Working through a minibinder for an EthD family reductase

A lone tryptophan, set in a loop, distinguishes this site on an EthD family reductase from Actinomycetes. The rest is mostly helical surface, mixing small, nonpolar and charged side chains, along with a few hydrophobic strand residues.

Target sequence: MSVSFFAIYRVPEDKAAFDKSYFEQHVPIVAKWPGIVETRIHKVTQPLGGSPELHVITEIVFASKEDAMAALGSEPGKESAQDLASWGGDKFITLMLAEPVEL

Starting binder, 80 residues: VIILKVSKEEFEANKVYFDLFFRNFAKLGDVDYDEVVDVTFDDDDVYVKLYLDSDDDDARELAEDFFYFIKGFKDVEEVN

Structure prediction before any mutation:
């Protein structure tokens, strides 16, 4: 069963600084994770309501939950966690695993 | 029960994920954290005890998730 790893970020105080660190520094490290089937990254351009306000929504698809969890524990997984903390991105993140629902 | 031995260096390198995951794993499973995992420290090593034999299905599933997370580590030793 495929699974998606979601990293969802609240609106930071300085969007430009966040975006520079995230897209120029963090994303290239995450791209080294083993087992990635697909990566989708969305920047929220028009909020339509609800709380909290969100800035970036990242989805990384894996073939299994086992693969997703092992990627987090891998060397590039650990490097990406250290990177996130180094510029404070860890303060805005919510993480989850989710399965696709057949419609 | 499985006990995994990791170095303090490996544990610290994953500290951000440990901080984000442990509370969220327990909340997502609606289980007592102590029924999933127990972490103890020695001078140079960290012992992660995983209750893969728990009678609580939700706790056992979360312990399996943590097991696969640690399987991604560079250096890990099963000690039981």
């Amino acid at each position: 069963m495929s699974v998606s790893f979601f990293a969802i970020y609240r609106v930071p105080e300085d969007k430009a600084a966040f975006d520079k660190s995230y897209f120029e520094q963090h994303v290239p490290i995450v791209a080294k994770w083993p087992g990635i089937v697909e990566t989708r990254i969305h920047k929220v351009t028009q909020p339509l309501g609800g709380s909290p306000e969100l800035h970036v929504i990242t989805e990384i698809v894996f073939a299994s939950k086992e693969d997703a969890m092992a990627a987090l524990g891998s060397e590039p997984g650990k490097e990406s966690a250290q990177d996130l903390a180094s510029w404070g991105g860890d303060k805005f993140i919510t993480l989850m695993l989710a399965e696709p629902v057949e419609l | 029960v499985i006990i995994l031995k990791v170095s303090k260096e490996e544990f610290e390198a994953n500290k951000v994920y440990f901080d984000l995951f442990f509370r969220n794993f327990a909340k997502l499973g609606d289980v007592d954290y102590d029924e999933v995992v127990d972490v103890t420290f020695d001078d140079d090593d960290v012992y992660v005890k995983l209750y893969l034999d728990s009678d609580d299905d939700d706790a056992r599933e979360l312990a399996e998730d943590f097991f696969y997370f640690i399987k991604g580590f560079k250096d890990v030793e099963e000690v039981n």

Every structure and every effect on binding here comes from computation rather than experiment. Each variant is made from the incumbent, the best design so far, and compared with it. Replaced residues always belong to the binder, and the partners they touch to the target.

Problem. Is phenylalanine 25 to tryptophan, with glutamate 61 to glutamine, deleterious to binding? Phe25, in helix 1, has no lasting contact, while Glu61, in helix 2, forms a salt bridge with target Lys65.

Solution. Yes, it is predicted to be deleterious, and the incumbent stays. No reliable bound arrangement emerges. Neutral glutamine cannot keep the salt bridge, though the added bulk at 25 may also matter.

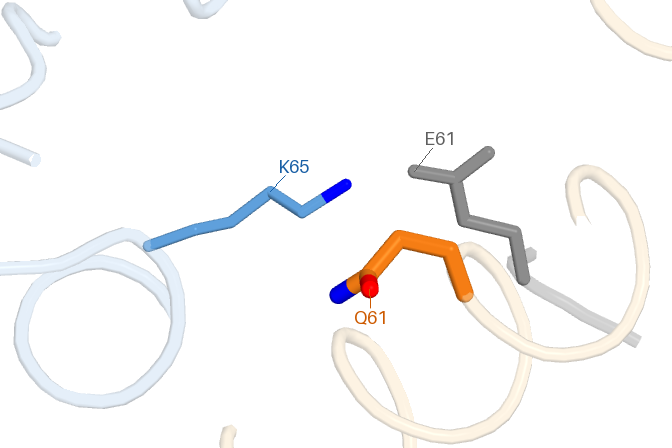
Glutamate 61 to glutamine by target Lys65, overlaid on the earlier pose, with the old side chain gray, the new orange and the target blue. These views use one predicted model apiece and draw its polar contacts as dashes; some don't hold up in repeat predictions, and the text doesn't count them.

Problem. Does glycine 72 to phenylalanine strengthen binding? This helix 2 glycine only grazes target Ala70, Gly73 and Ser74.

Solution. No, predicted binding gets weaker, and the binder's placement becomes uncertain. A large ring probably lacks room so near the target's backbone.

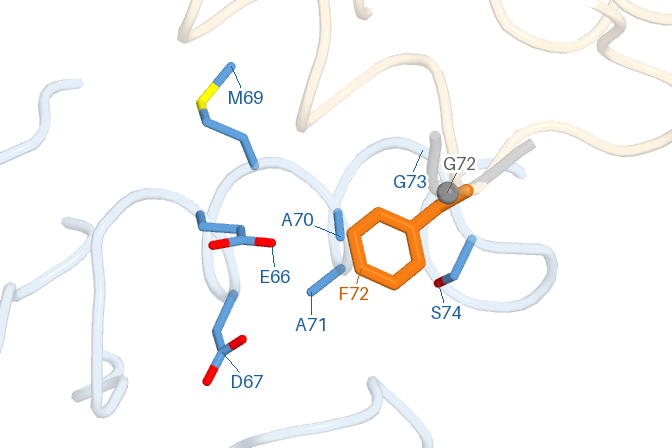
Glycine 72 to phenylalanine, overlaid on the earlier pose near target Ala70, Gly73 and Ser74.

Problem. Should phenylalanine 69 to tyrosine, with phenylalanine 73 to threonine, be considered a downgrade? Phe69 rests against target Met69, Leu72 and Gly73. The loop residue Phe73 also touches Gly73 and shares a backbone hydrogen bond with it.

Solution. Yes, a predicted downgrade, with no dependable pose. Tyrosine may bury an unpartnered hydroxyl, and threonine offers less nonpolar surface.

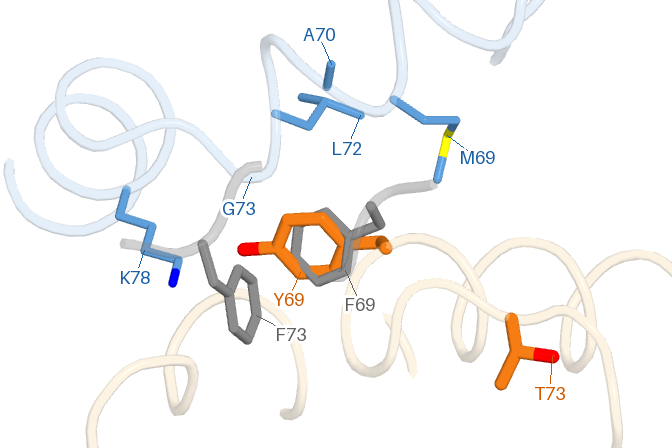
Phenylalanine 69 to tyrosine and phenylalanine 73 to threonine, with target Met69, Leu72 and Gly73.

Problem. Is tyrosine 17 to tryptophan deleterious? From helix 1, Tyr17 contacts target Leu72, Gly77, Ala81 and Leu95, and hydrogen-bonds to Ser80 and the Gly77 backbone.

Solution. No, it is predicted to be highly advantageous and becomes the incumbent. Trp17 keeps those four packing partners, reaches target Trp33, and hydrogen-bonds to the backbones of Leu72 and Gly77. The larger ring probably fills this hydrophobic pocket better while retaining a hydrogen-bond donor. That apparently outweighs losing the Ser80 bond and binder Phe73's backbone bond.

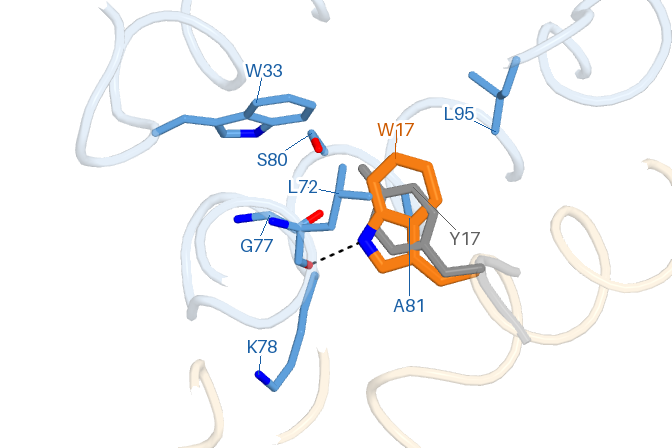
Tyrosine 17 to tryptophan among target Trp33, Leu72, Gly77, Ala81 and Leu95.

Problem. Do valine 16 to tyrosine, glutamate 61 to aspartate and aspartate 65 to tryptophan strengthen binding? Val16 touches target Ala81 and Ala85. Both acids pair with target Lys65, and Asp65 also meets Met69.

Solution. No, predicted binding gets much weaker. Tyr16 adds target Gln82 and Trp65 lies against Met69 and Leu97, but the shorter Asp61 loses contact. Giving up both salt bridges may cost more than the new packing returns.

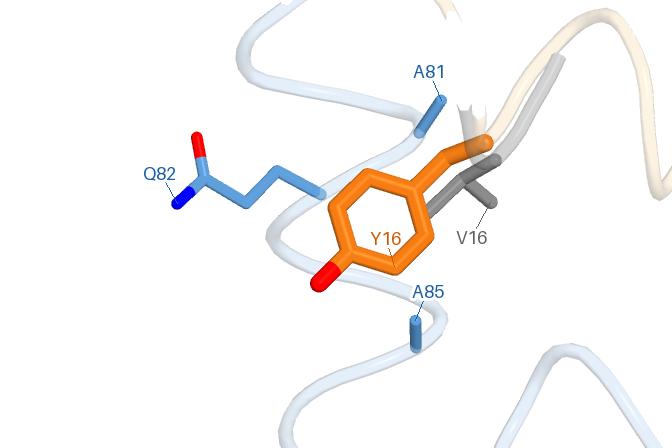
Valine 16 to tyrosine beside target Ala81, Gln82 and Ala85.

Problem. We would like to know whether glutamate 10 to phenylalanine, asparagine 14 to glutamate and lysine 74 to leucine amount to a downgrade. In helix 1, Glu10 bridges to target Lys78 near the like-charged Glu75, and Asn14 touches Lys78. Binder Lys74 just brushes Glu75.

Solution. Yes, a large predicted downgrade, without a convincing complex. The lost salt bridge is one candidate cause among three inseparable changes.

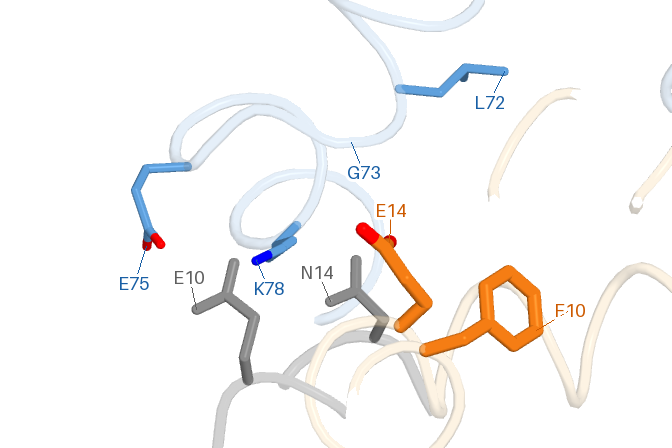
Asparagine 14 to glutamate and glutamate 10 to phenylalanine, with target Glu75 and Lys78.

Problem. Is glutamate 61 to arginine, with phenylalanine 69 to isoleucine, deleterious? Glu61 pairs with target Lys65, and Phe69 covers Met69, Leu72 and Gly73.

Solution. Yes, severely so in the prediction, which finds no settled pose. Arginine likely repels Lys65, and branched isoleucine may cover the patch less well than a flat ring.

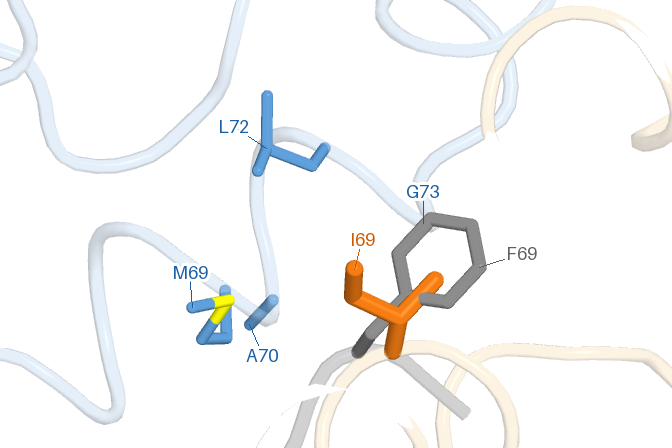
Phenylalanine 69 to isoleucine by target Met69, Leu72 and Gly73.

Problem. Does aspartate 65 to leucine strengthen binding? This helix 2 aspartate has a salt bridge to target Lys65 and touches Met69.

Solution. Yes, it strengthens predicted binding and is carried forward. Leu65 nestles against target Lys65, Met69 and Leu97. These neighbors, including the lysine's hydrocarbon stem, seem to suit a nonpolar side chain. Unlike the earlier variant with tryptophan here, this one also keeps binder Glu61 to pair with the lysine.

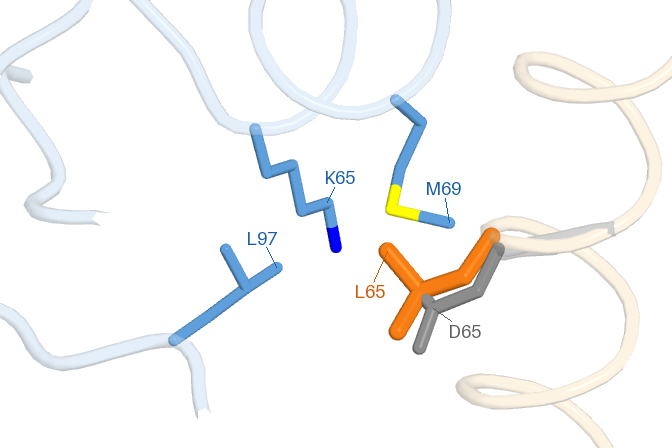
Aspartate 65 to leucine among target Lys65, Met69 and Leu97.

Problem. Should lysine 15 to leucine, valine 16 to threonine and tyrosine 68 to alanine count as a downgrade? Lys15 has no regular partner, Val16 touches target Ala81 and Ala85, and Tyr68, in helix 2, touches Glu66.

Solution. No, the prediction is essentially a lateral move, so the incumbent stays. Thr16 keeps only Ala81, while Ala68 meets Glu66 and Met69. The ring at 68 appears dispensable, although gains and losses could be cancelling.

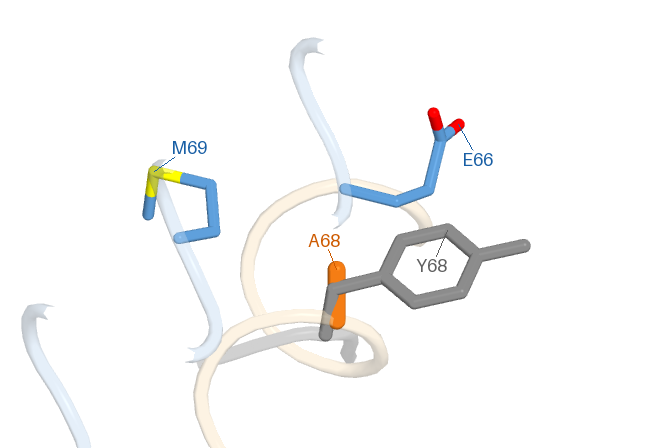
Tyrosine 68 to alanine beside target Glu66 and Met69.

Problem. Are glutamate 10 to proline, alanine 13 to proline and glutamate 61 to glutamine deleterious? The glutamates pair with target Lys78 and Lys65 respectively, and Ala13's backbone hydrogen-bonds to Gln82.

Solution. Yes, predicted binding suffers greatly, and the docking is unreliable. Prolines lack the backbone hydrogen that holds a helix together and may distort helix 1. Neither salt bridge can survive these replacements.

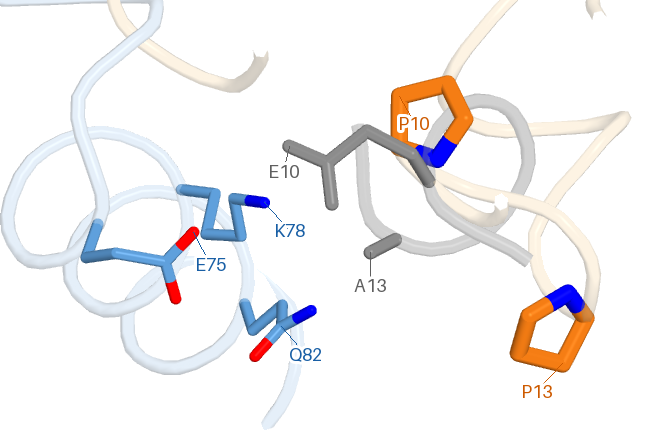
Alanine 13 and glutamate 10 to proline, overlaid on the earlier pose by target Glu75, Lys78 and Gln82.

Problem. Do glutamate 10 to leucine, glutamate 61 to isoleucine and glutamate 64 to aspartate strengthen binding? Glu10 pairs with target Lys78, and the other two with Lys65.

Solution. No, modelled binding gets far weaker, with no clear placement. Removing two acids and shortening a third probably leaves the target's lysines poorly matched.

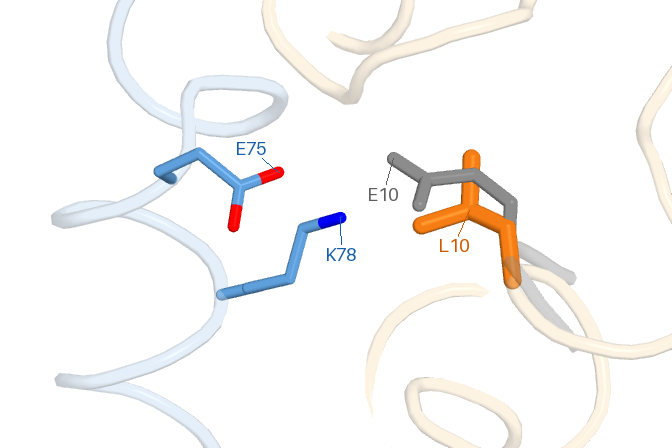
Glutamate 10 to leucine, overlaid on the earlier pose near target Glu75 and Lys78.

Problem. Is the variant with valine 16 to glutamate and tyrosine 68 to methionine a downgrade? Val16 sits on target Ala81 and Ala85, and Tyr68 on Glu66.

Solution. Yes, a computed downgrade. Glu16 touches Ala81 and Gln82, while Met68 spreads over Lys65, Glu66 and Met69. Binder Glu64 loses its bridge to Lys65. That loss, or placing a charge against an alanine surface, may be responsible.

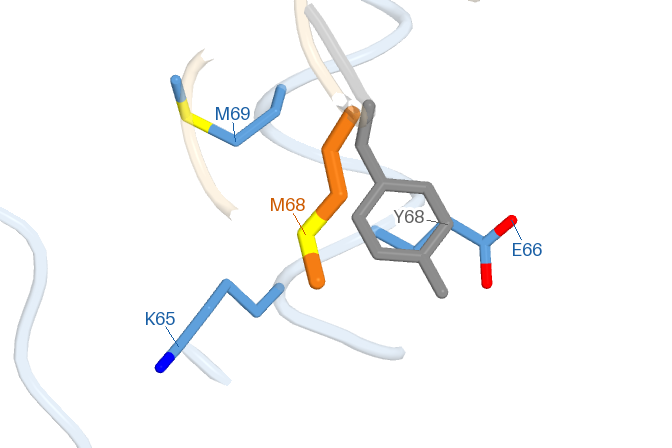
Tyrosine 68 to methionine with target Lys65, Glu66 and Met69.

Problem. Is leucine 20 to glutamate, with phenylalanine 69 to tyrosine, deleterious? From helix 1, Leu20 contacts the target's strand residues Ile93 and Leu95. Phe69 lies on Met69, Leu72 and Gly73.

Solution. Yes, it is predicted to be very deleterious, and no trustworthy complex forms. Both replacements bring polar groups to greasy surfaces, where shedding water is probably costly.

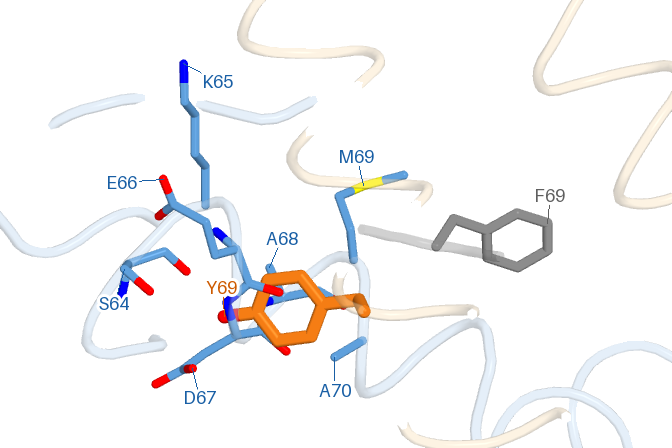
Phenylalanine 69 to tyrosine, overlaid on the earlier pose with target Lys65, Glu66, Met69 and Ala70.

Problem. Do leucine 20 to glutamate, phenylalanine 69 to histidine and glycine 72 to glutamate strengthen binding? Leu20 and Phe69 occupy the nonpolar patches just described, and Gly72 skims target Gly73 and Ser74.

Solution. No, expected binding gets much weaker, and the pose is unresolved. Polar side chains again seem ill suited to those patches, and Glu72 may add crowding.

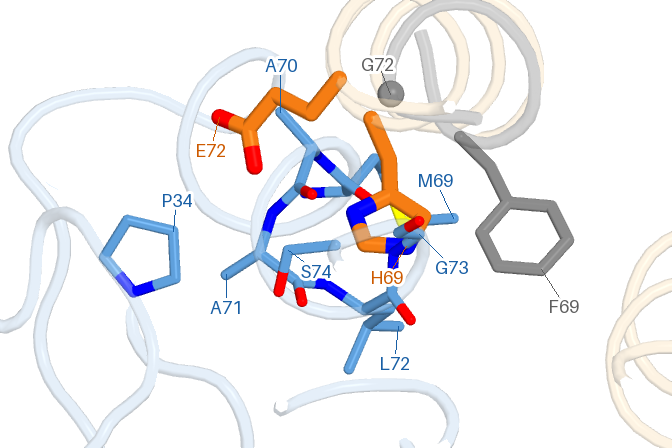
Phenylalanine 69 to histidine and glycine 72 to glutamate near target Met69, Leu72, Gly73 and Ser74.

Problem. Should glutamate 12 to leucine, with aspartate 30 to glycine, be considered a downgrade? Neither Glu12, in helix 1, nor Asp30, in a loop, consistently touches the target.

Solution. No, it is a predicted upgrade and the new incumbent. Both positions stay out of contact, so their own interactions do not explain it. Elsewhere, binder Glu10 and Ala13 settle against target Lys78, and binder Asn24 hydrogen-bonds to the Leu95 backbone, suggesting an indirect effect.

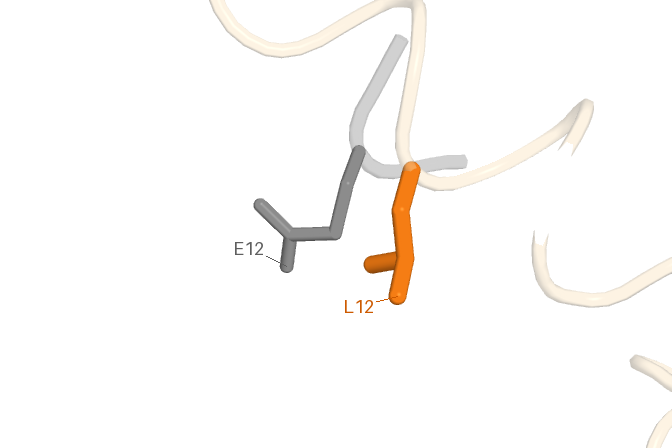
Glutamate 12 to leucine, with no target residue near enough to draw.

Problem. Are leucine 4 to tyrosine, tyrosine 68 to valine and glycine 72 to asparagine deleterious? Leu4, in strand 1, has no stable contact. Tyr68 now touches target Lys65, Glu66 and Met69, and Gly72 grazes Ala70, Gly73 and Ser74.

Solution. No, they are predicted to be advantageous, and all are kept. Val68 contacts Glu66, Met69 and Ala70, Asn72 contacts Ala70 and Gly73, and Tyr4 stays clear. Binder Phe21 gains target Phe5, while Leu20 shifts from Ile93 to Asp90. Compact side chains may fit the target helix more snugly, but no single replacement can be credited.

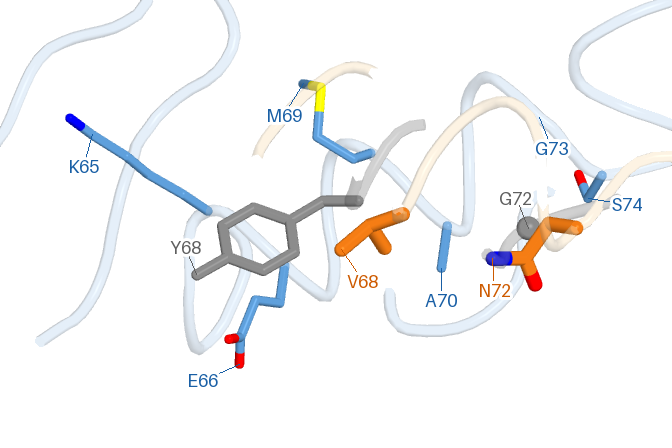
Tyrosine 68 to valine and glycine 72 to asparagine by target Glu66, Met69, Ala70 and Gly73.

Problem. Does isoleucine 2 to lysine, with asparagine 80 to alanine, strengthen binding? These residues, in strand 1 and at the chain's end, have no persistent target partners.

Solution. No, predicted binding gets weaker. Neither new residue engages the target, leaving the cause unclear. Binder Trp17 loses target Trp33 and Phe21 loses Phe5, perhaps through a shift in seating.

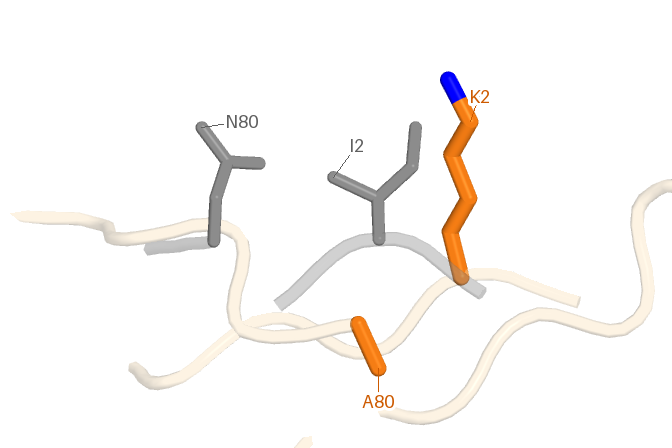
Isoleucine 2 to lysine and asparagine 80 to alanine, with no target residue near enough to draw.

The best design overall carries the replacements Tyr4, Leu12, Trp17, Gly30, Leu65, Val68 and Asn72. It is predicted to bind far better than the start, through a confidently modelled interface.

Final sequence: VIIYKVSKEEFLANKVWFDLFFRNFAKLGGVDYDEVVDVTFDDDDVYVKLYLDSDDDDARELAELFFVFIKNFKDVEEVN

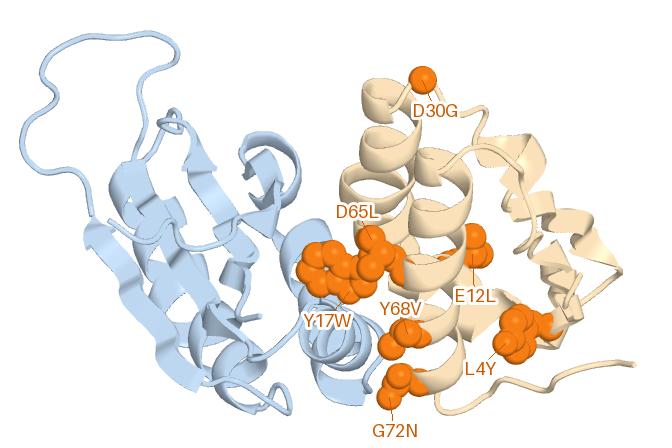
The final complex, with the target pale blue, the binder pale orange and the side chains that differ from the start as orange spheres.

Against this target, the predictions favor two helices presenting a nonpolar center with acids at the edge. The clearest preference is tryptophan at binder position 17, which reaches target Trp33 and hydrogen-bonds to the pocket's backbone. Leucine at 65, against target Met69, also helps on its own. Binder Leu20, Phe21 and Phe69 extend the nonpolar face, and compact Val68 and Asn72 appear to suit the surface around target Ala70.

The predictions also favor keeping binder Glu61 opposite target Lys65, and keeping Glu10, although its salt bridge is absent from the final model. They disfavor a bulky ring at binder position 72, polar groups at 20 and 69, and prolines in helix 1. Of these cautions, only the ring at 72 is tested alone, so the others are less certain.